Hemerythrin is an oxygen-carrying protein that holds a pair of iron atoms within a bundle of helices, and the target here is a version from the archaeal family Sulfolobaceae. No laboratory binding results enter this account: every structure and every outcome below is computed, not measured.

Target sequence: MYFVTKITQIVNDTTRLLLFEHAVLRIRLPLILKLKDEEKLNEFEKLHDFVVNSHAKVEDIVVFPLVEKKIVDPYSHDHLLIKKYGDGILKDRRMDWIERYIKTVLDHNKGEEEKVFPTLKQEISLEPSIRIIKEFGNEKYYYITGLEVP

The binder is a 93-residue minibinder.

Starting binder sequence: MKTPEELFEELFDRAFDYVEENGSSPSDFDFEDFLDKFDLKEVIRVAKHFSGDDVSLLKALSFLEYMPIIIFFFPGSDPDDAEEFFKDFVKRR

Modelled complex:
Amino acid sequence: MYFVTKITQIVNDTTRLLLFEHAVLRIRLPLILKLKDEEKLNEFEKLHDFVVNSHAKVEDIVVFPLVEKKIVDPYSHDHLLIKKYGDGILKDRRMDWIERYIKTVLDHNKGEEEKVFPTLKQEISLEPSIRIIKEFGNEKYYYITGLEVP
Amino acid sequence: MKTPEELFEELFDRAFDYVEENGSSPSDFDFEDFLDKFDLKEVIRVAKHFSGDDVSLLKALSFLEYMPIIIFFFPGSDPDDAEEFFKDFVKRR
Repeated sequence: MYFVTKITQIVNDTTRLLLFEHAVLRIRLPLILKLKDEEKLNEFEKLHDFVVNSHAKVEDIVVFPLVEKKIVDPYSHDHLLIKKYGDGILKDRRMDWIERYIKTVLDHNKGEEEKVFPTLKQEISLEPSIRIIKEFGNEKYYYITGLEVP
Repeated sequence: MKTPEELFEELFDRAFDYVEENGSSPSDFDFEDFLDKFDLKEVIRVAKHFSGDDVSLLKALSFLEYMPIIIFFFPGSDPDDAEEFFKDFVKRR
């Protein structure tokens, strides 16, 4: 029998899920800079994949449609820039650009906490967010967060 | 001297005390200052014992980094449950 901590034991709505994921990224992204060469790029790739294909995807599909367009538009645009920037880092193996990417993502996340999430008037169901995480992959999600989805 | 389990408990208690003294929320928490309060060699020894194998630098840092996350998101967690989480964490990652 395995012991696995499930995300539903920690969070009961999508906003709290995203806040947890922001906390994970606030820790994990700067730690990339302490790694050497190939390990740095390999870990960057995994975290960038999570940022784009799990975290930001939940925001784009589940949360941002519920937010006034003028409030959310800069943050939607940031997701496109973050994807392009991180994809470019990986394609060209630009390890010297990772620090700037990290600052960009963390500043973006803090902006969401200050300007976007407070405008939400009601709790948002976990179910559509869990579906997106399952599409991303439970094992990849567990590698990043230490948690599983049901 | 100290068993790995005793060392883990000391590390986790130190993390708990730090969070209580310095953290109001994950968004304002100074993780770099937090990491500076720990001897990474001690963290590696505990993580290696829990995994039963050598641990990478990233896994050791991740092991330490998750202490404040657990404290923020599992207030009132049983210390034994925290130990079980970290044992599973190092074995699966």

Where does the starting binder sit? In the model, it covers a greasy stripe on the target's helices, including Phe20, Ala23, Val24, Ile27 and Leu31. Charged residues, among them Arg16, Arg28, Glu43 and Lys110, lie around the stripe, and the segment from Tyr142 to Glu148 adds another edge. The binder's helix 4 lies along the stripe, while helix 5 reaches that edge and target Phe3 and Thr5. Each variant below is compared with the parent, the best design so far.

## Variant 1: Leu58Tyr

Does Leu58Tyr, on the binder's helix 4, undermine what the parent already does well against the target?

Prediction: No, it builds on it, and the variant becomes the new parent. Leu58 packs against target Leu35 and Glu43. Tyr58 packs against Leu31 and Leu35 and hydrogen-bonds to Glu43. The likely reason is that tyrosine pairs a greasy ring with a polar group, which suits a spot where leucines meet an acid.

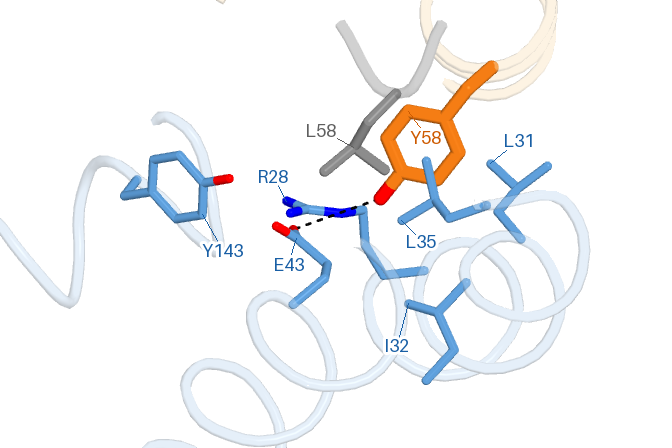
Close-up of Leu58Tyr, with the old side chain gray, the new one orange and target residues Arg28, Leu31, Ile32, Leu35, Glu43 and Tyr143 blue. In every panel, a dashed line is a polar contact in that particular model; the discussion ignores those that don't recur across predictions.

## Variant 2: Ser62Gly, Ile69Met and Phe73Asp

With respect to the target, does the variant with Ser62Gly, Ile69Met and Phe73Asp, all on helix 4, bind more tightly than the parent?

Prediction: No; binding is far weaker, and the parent stays. In the parent, Ser62 only grazes target Leu31, Ile69 packs on Phe20, Ala23 and Ile27, and Phe73 covers Ile10, Arg16, Leu19 and Phe20. The variant's modelled placement is too uncertain to read new contacts. A charged aspartate in a greasy pocket is a plausible culprit, but the three changes are not separated.

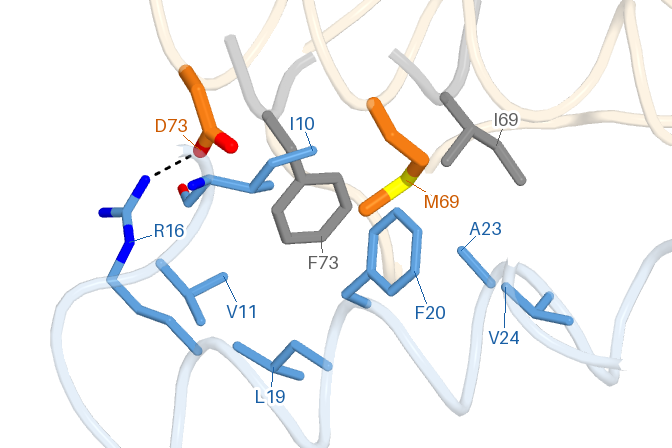
Close-up of Ile69Met and Phe73Asp, with target residues Ile10, Val11, Arg16, Leu19, Phe20, Ala23 and Val24.

## Variant 3: Arg45Glu, Ser77Met and Asp88His

Should Arg45Glu (helix 3), Ser77Met (a loop) and Asp88His (helix 5) go into the affinity-maturation round together?

Prediction: Yes; they seem to boost binding, and all three carry forward. Position 45 has no steady target contact before or after. Ser77 has none either, but Met77 packs on target Val4. Asp88 lies loosely near Phe3 and Thr5, whereas His88 packs on Phe3. Added greasy and aromatic contact may help, though no single change can claim the gain.

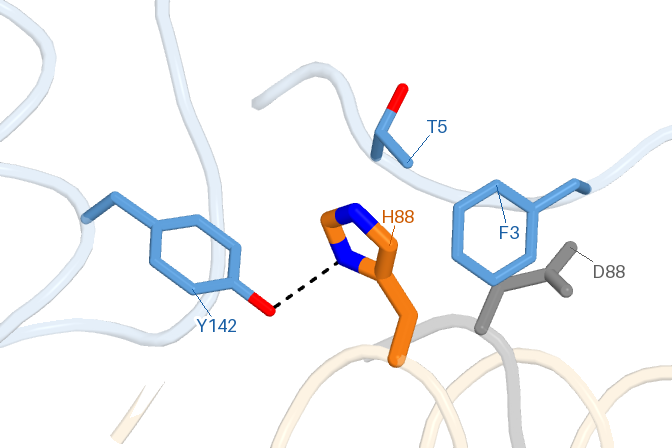
Close-up of Asp88His, the old binder laid onto the new pose, with target residues Phe3, Thr5 and Tyr142.

## Variant 4: Pro26Trp

Does Pro26Trp, in a binder loop, undermine what the parent already does well against the target?

Prediction: Yes, it undermines it, so proline stays. Pro26 only brushes target Ala23 and Arg26; Trp26 packs on both, and its backbone hydrogen-bonds to Arg26. Yet binder Tyr66 loses its packing on target Ile27 and Thr145. Perhaps the bulky ring gains local contact at the expense of a better one elsewhere.

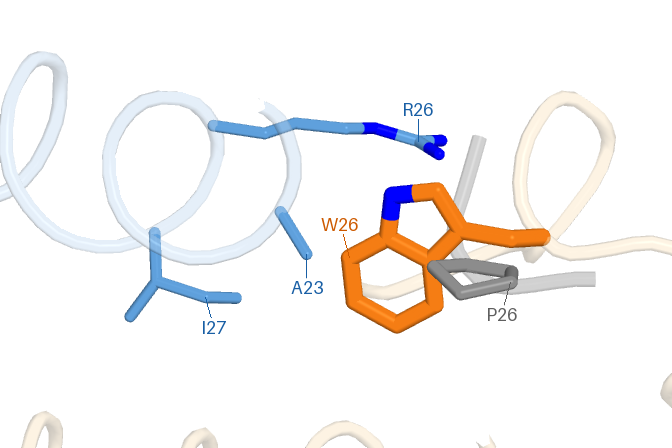
Close-up of Pro26Trp, with target residues Ala23, Arg26 and Ile27.

## Variant 5: Tyr58Phe

With respect to the target, does the Tyr58Phe variant bind more tightly than the parent?

Prediction: No; binding is far weaker, and Tyr58 stays. Tyr58 hydrogen-bonds to target Arg28 and Glu43 and packs on Leu31, Ile32, Leu35 and Glu43. Phe58 keeps only the packing on Leu31 and Leu35. Since the two side chains differ by one hydroxyl, the lost polar bonds probably matter here.

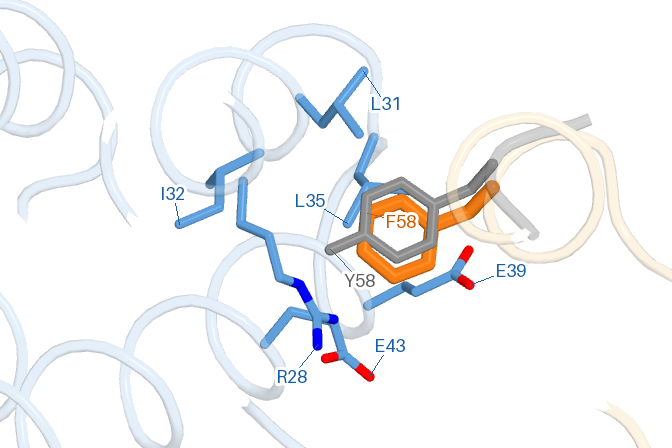
Close-up of Tyr58Phe, with target residues Arg28, Leu31, Ile32, Leu35, Glu39 and Glu43.

## Variant 6: Tyr66Lys

Should Tyr66Lys, on helix 4, go into the affinity-maturation round?

Prediction: No; it seems to undermine binding severely, and the parent stands. Tyr66 packs on target Val24, Ile27 and Thr145, and its side chain hydrogen-bonds to the backbone of Ile144. With lysine, the model gives no dependable placement, so new contacts cannot be read. A likely reason is that a flexible, charged chain poorly replaces an aromatic ring on this greasy surface.

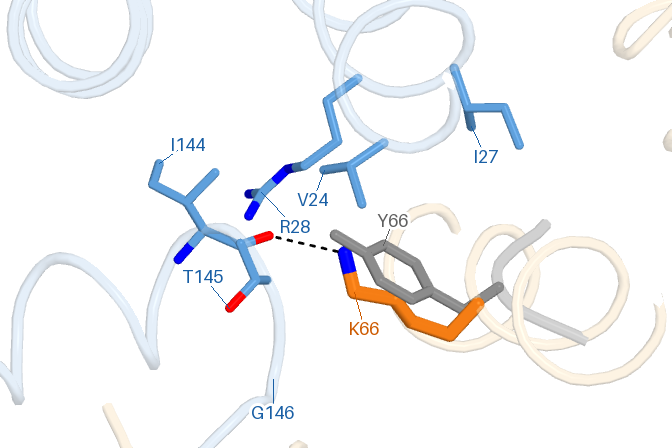
Close-up of Tyr66Lys, with target residues Val24, Ile27, Arg28, Ile144, Thr145 and Gly146.

## Variant 7: Glu65Gln

Does Glu65Gln, on helix 4, undermine what the parent already does well against the target?

Prediction: Yes, it undermines it badly, and Glu65 is retained. Both side chains pack on target Ile27 and Leu31. The model shows Tyr66 losing its packing on Ile27 and the backbone of Pro26 gaining a hydrogen bond to Arg26. These small shifts do not explain so large a drop.

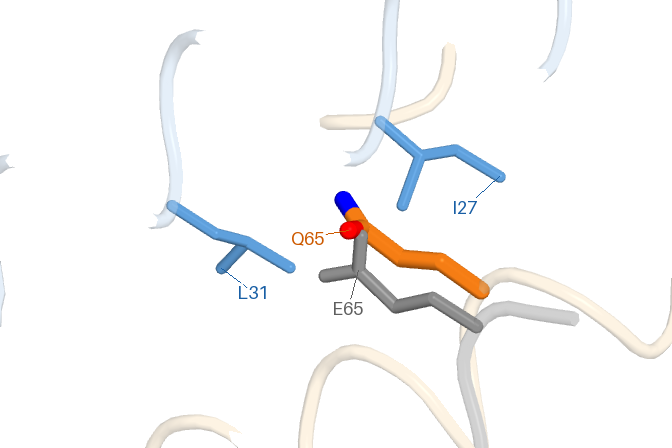
Close-up of Glu65Gln, with target residues Ile27 and Leu31.

## Variant 8: Arg93Gln

With respect to the target, does the Arg93Gln variant, changed in the binder's final loop, bind more tightly than the parent?

Prediction: Yes, it binds more tightly, and Gln93 joins the parent. Arg93 hydrogen-bonds to the backbone of target Tyr143 but sits near Arg28, which carries the same charge. Gln93 keeps the backbone bond. The gain probably comes from removing that repulsion.

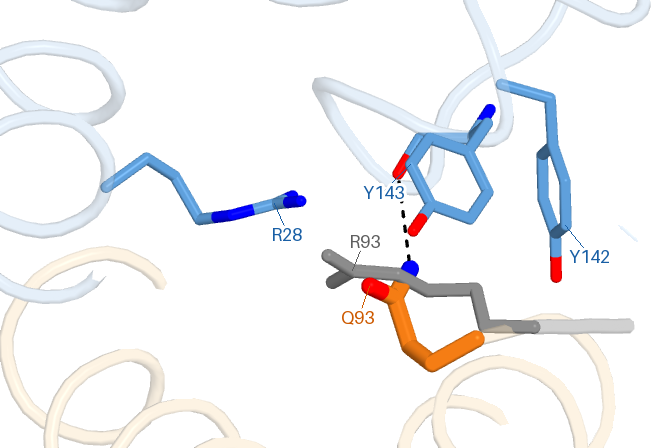
Close-up of Arg93Gln, with target residues Arg28, Tyr142 and Tyr143.

## Variant 9: Ser62Val

Should Ser62Val, on helix 4, go into the affinity-maturation round?

Prediction: Yes; it seems to boost binding, and Val62 carries forward. Ser62 touches target Ile27, Arg28 and Leu31 only lightly, and Val62 does little more with Arg28 and Leu31. Elsewhere, Gln93 gains packing on Tyr143 while Tyr66 loses its contacts with Thr145. The contacts do not clearly account for the improvement.

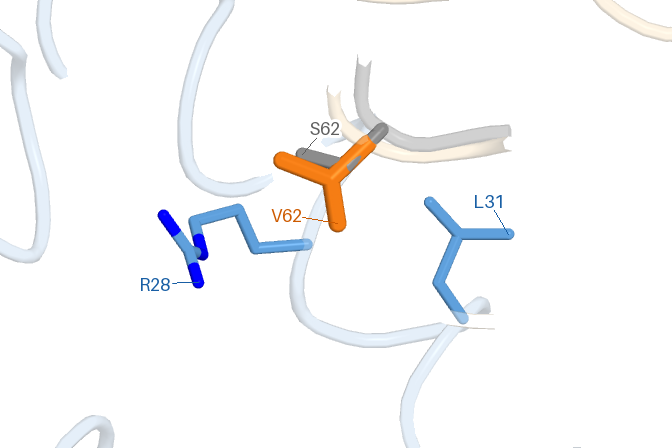
Close-up of Ser62Val, with target residues Arg28 and Leu31.

## Variant 10: Glu84Asp

Does Glu84Asp, on helix 5, undermine what the parent already does well against the target?

Prediction: No, it keeps pace, but the parent is unchanged. Glu84 lies loosely by target Phe3, and Asp84 packs on it. The acid's charge is preserved, which may be why little changes.

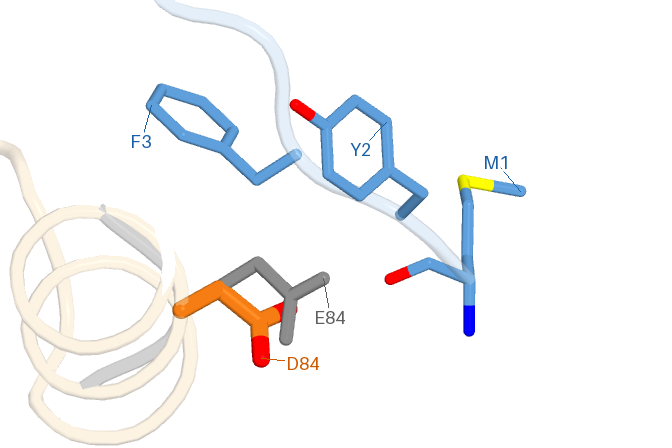
Close-up of Glu84Asp, with target residues Met1, Tyr2 and Phe3.

## Variant 11: Asp28Asn

With respect to the target, does the Asp28Asn variant, changed in a loop, bind more tightly than the parent?

Prediction: No, binding is essentially unchanged, and Asp28 stays. Asp28 forms a salt bridge with target Lys110, while Asn28 makes only a faint contact there. The bridge therefore seems to contribute little, perhaps because it lies at the edge of the interface.

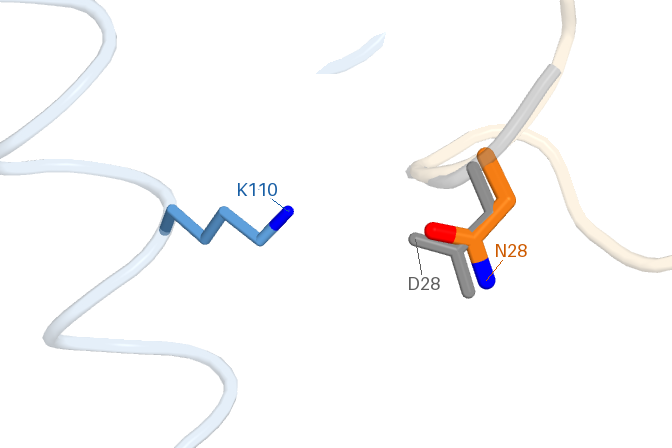
Close-up of Asp28Asn, with target residue Lys110.

## Variant 12: Pro26Gln, Glu65Leu and Gln93Glu

Should Pro26Gln, Glu65Leu and Gln93Glu go into the affinity-maturation round together?

Prediction: No; they seem to undermine binding, and none is kept. Gln26 packs on target Ala23 and hydrogen-bonds to Arg26, and Leu65 packs on Ile27 and Leu31 as Glu65 does. Glu93 still packs on Tyr143 but loses Gln93's hydrogen bonds to Arg28 and to the backbone of Tyr143. Those losses may contribute, but the changes were not tested apart.

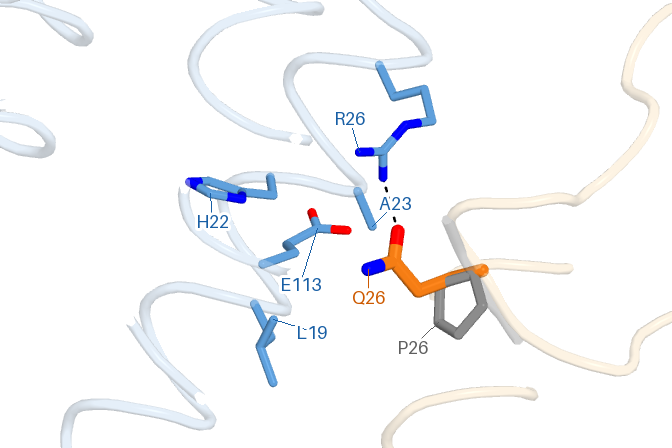
Close-up of Pro26Gln, with target residues Leu19, His22, Ala23, Arg26 and Glu113.

## Variant 13: Phe12Tyr, Ile70Phe and Glu84Asp

Do Phe12Tyr (helix 1), Ile70Phe (helix 4) and Glu84Asp (helix 5) undermine what the parent already does well against the target?

Prediction: No, the variant keeps pace, though the parent remains. Position 12 has no steady target contact either way. Ile70 has none, but Phe70 packs on Thr5, Phe20, Gly146 and Leu147, and Asp84 packs on Phe3. Meanwhile Asp28 loses its bridge to Lys110 and Phe73 its packing on Ala23. Gains and losses may offset each other.

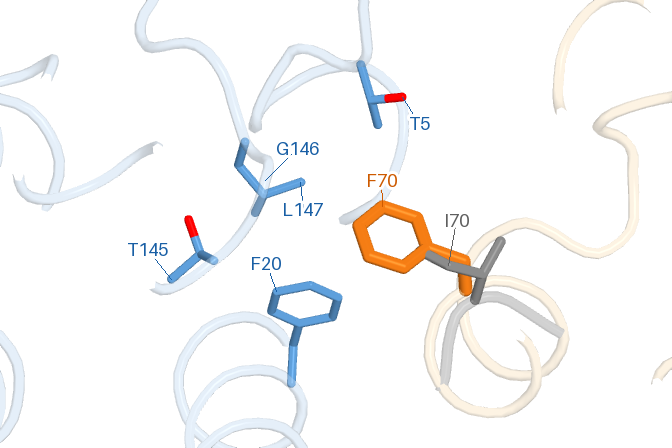
Close-up of Ile70Phe, with target residues Thr5, Phe20, Thr145, Gly146 and Leu147.

## Variant 14: Ser27Thr

With respect to the target, does the Ser27Thr variant, changed in a loop, bind more tightly than the parent?

Prediction: No, binding is essentially unchanged, and Ser27 stays. Ser27 lies lightly against target Arg26, Lys110 and Glu113; Thr27 packs on the first two and hydrogen-bonds to Glu113. The extra contacts bring no visible benefit, and the model does not show why.

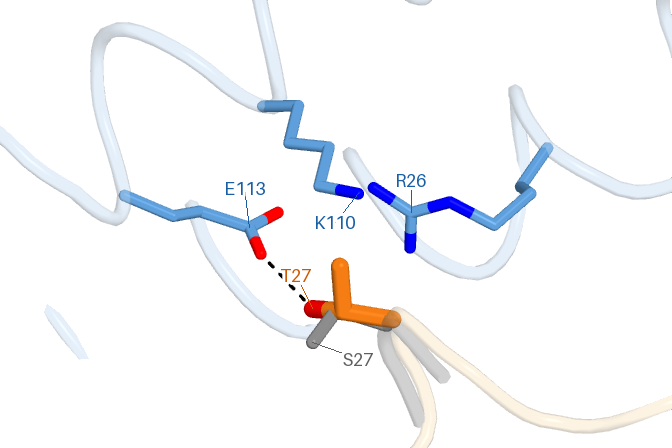
Close-up of Ser27Thr, with target residues Arg26, Lys110 and Glu113.

## Variant 15: Glu65Met

Should Glu65Met, on helix 4, go into the affinity-maturation round?

Prediction: Optional; binding seems unaffected, and the parent keeps Glu65. Met65 still packs on target Ile27 but not Leu31, and Tyr58 loses its hydrogen bond to Arg28. Methionine's greasy chain may suit Ile27 well enough to compensate. A negative charge is evidently not essential at this position.

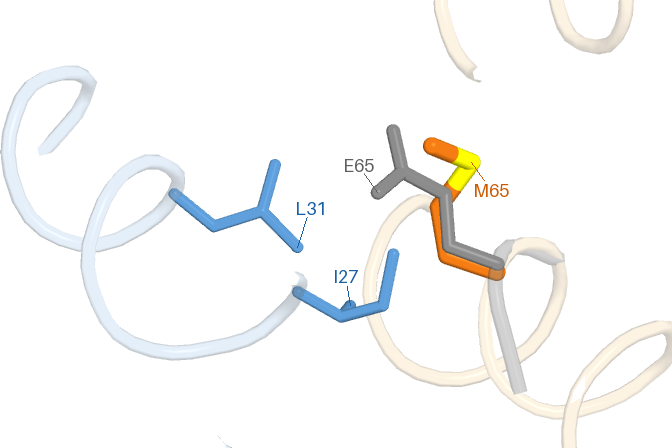
Close-up of Glu65Met, with target residues Ile27 and Leu31.

## Variant 16: Phe74Trp

Does Phe74Trp, in the loop after helix 4, undermine what the parent already does well against the target?

Prediction: No, it keeps pace, and Phe74 remains in the parent. Phe74 packs on target Ile10 and Phe20, while Trp74 packs on Thr5 and Ile10. Both are large aromatics, which probably explains the tolerance.

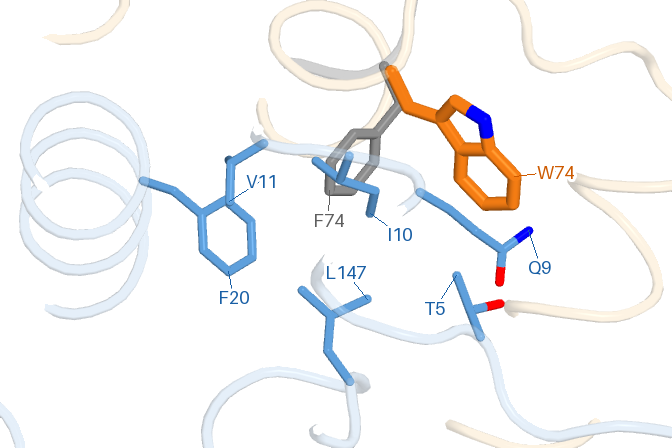
Close-up of Phe74Trp, with target residues Thr5, Gln9, Ile10, Val11, Phe20 and Leu147.

## Variant 17: Arg92Glu

With respect to the target, does the Arg92Glu variant, changed on helix 5, bind more tightly than the parent?

Prediction: No, binding is essentially unchanged, and Arg92 stays. Arg92 packs on target Tyr142 and forms a salt bridge with Glu148. Glu92 loses the bridge but keeps the packing, which may be the more useful part.

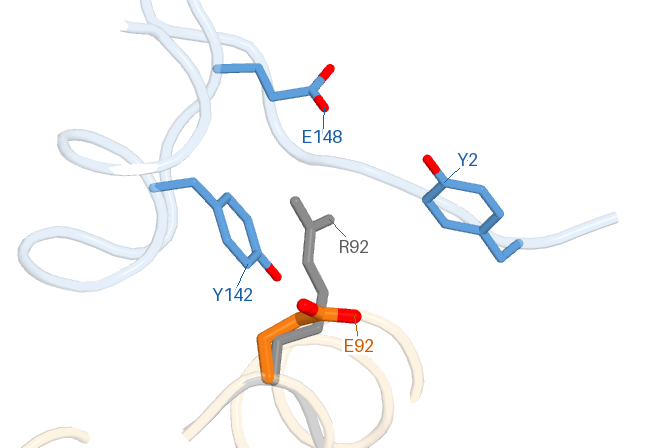
Close-up of Arg92Glu, with target residues Tyr2, Tyr142 and Glu148.

## Variant 18: Phe73Asn

Should Phe73Asn, on helix 4, go into the affinity-maturation round?

Prediction: No; it seems to undermine binding, and Phe73 stays. Phe73 packs on target Arg16, Leu19, Phe20 and Ala23, whereas Asn73 reaches only Ile10 and Phe20. A small polar side chain probably fills this greasy pocket poorly.

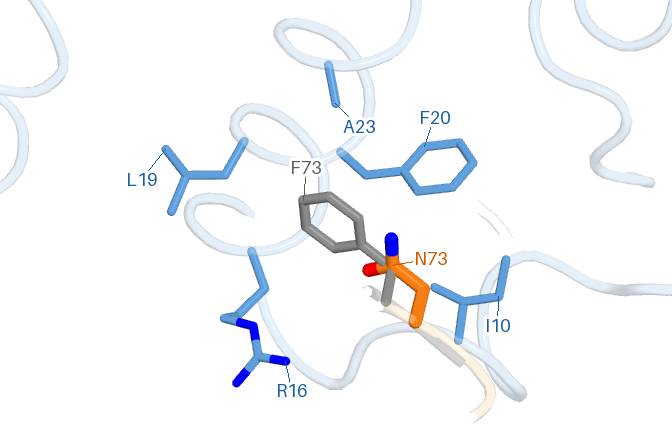
Close-up of Phe73Asn, with target residues Ile10, Arg16, Leu19, Phe20 and Ala23.

## The final design

Which design is best overall? It is the parent carrying Leu58Tyr, Arg45Glu, Ser77Met, Asp88His, Arg93Gln and Ser62Val, and it is predicted to bind far better than the starting binder.

Final binder sequence: MKTPEELFEELFDRAFDYVEENGSSPSDFDFEDFLDKFDLKEVIEVAKHFSGDDVSLYKALVFLEYMPIIIFFFPGMDPDDAEEFFKHFVKRQ

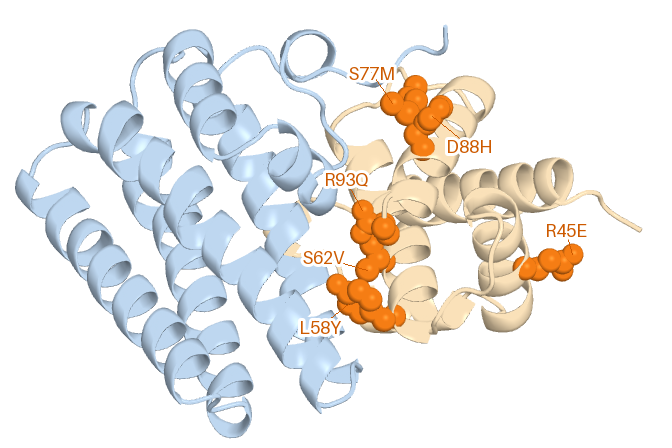
The whole final complex, with the target pale blue, the binder pale orange and the side chains that differ from the start shown as orange spheres.

## What does this target want from a binder?

The predictions favor a helix that lays greasy and aromatic side chains along the target's stripe from Phe20 to Leu35. Position 58 wants tyrosine, whose ring and hydroxyl both seem useful; leucine and phenylalanine fare worse. Position 66 also favors tyrosine over lysine. Position 73 favors phenylalanine: asparagine weakens predicted binding, and aspartate appears only in a failed combination. Ile69 packs well in the final model, but its own contribution was never isolated.

At position 62, valine is favored over serine, for reasons the contacts leave open. At position 93, near target Arg28, neutral glutamine is favored over arginine; glutamate was tried only within a weaker combination. Position 65 accepts glutamate or methionine but not glutamine, a pattern the contacts do not explain. Histidine at 88 and methionine at 77 arrived together with Arg45Glu, so their separate worth is unknown.

The edges look more forgiving. Single changes at 27, 28, 74, 84 and 92 leave predicted binding about level, even where a salt bridge disappears. The predictions advise against putting polar or charged groups into the greasy pocket, placing positive charge beside Arg28, or replacing Pro26 with tryptophan merely to gain contacts.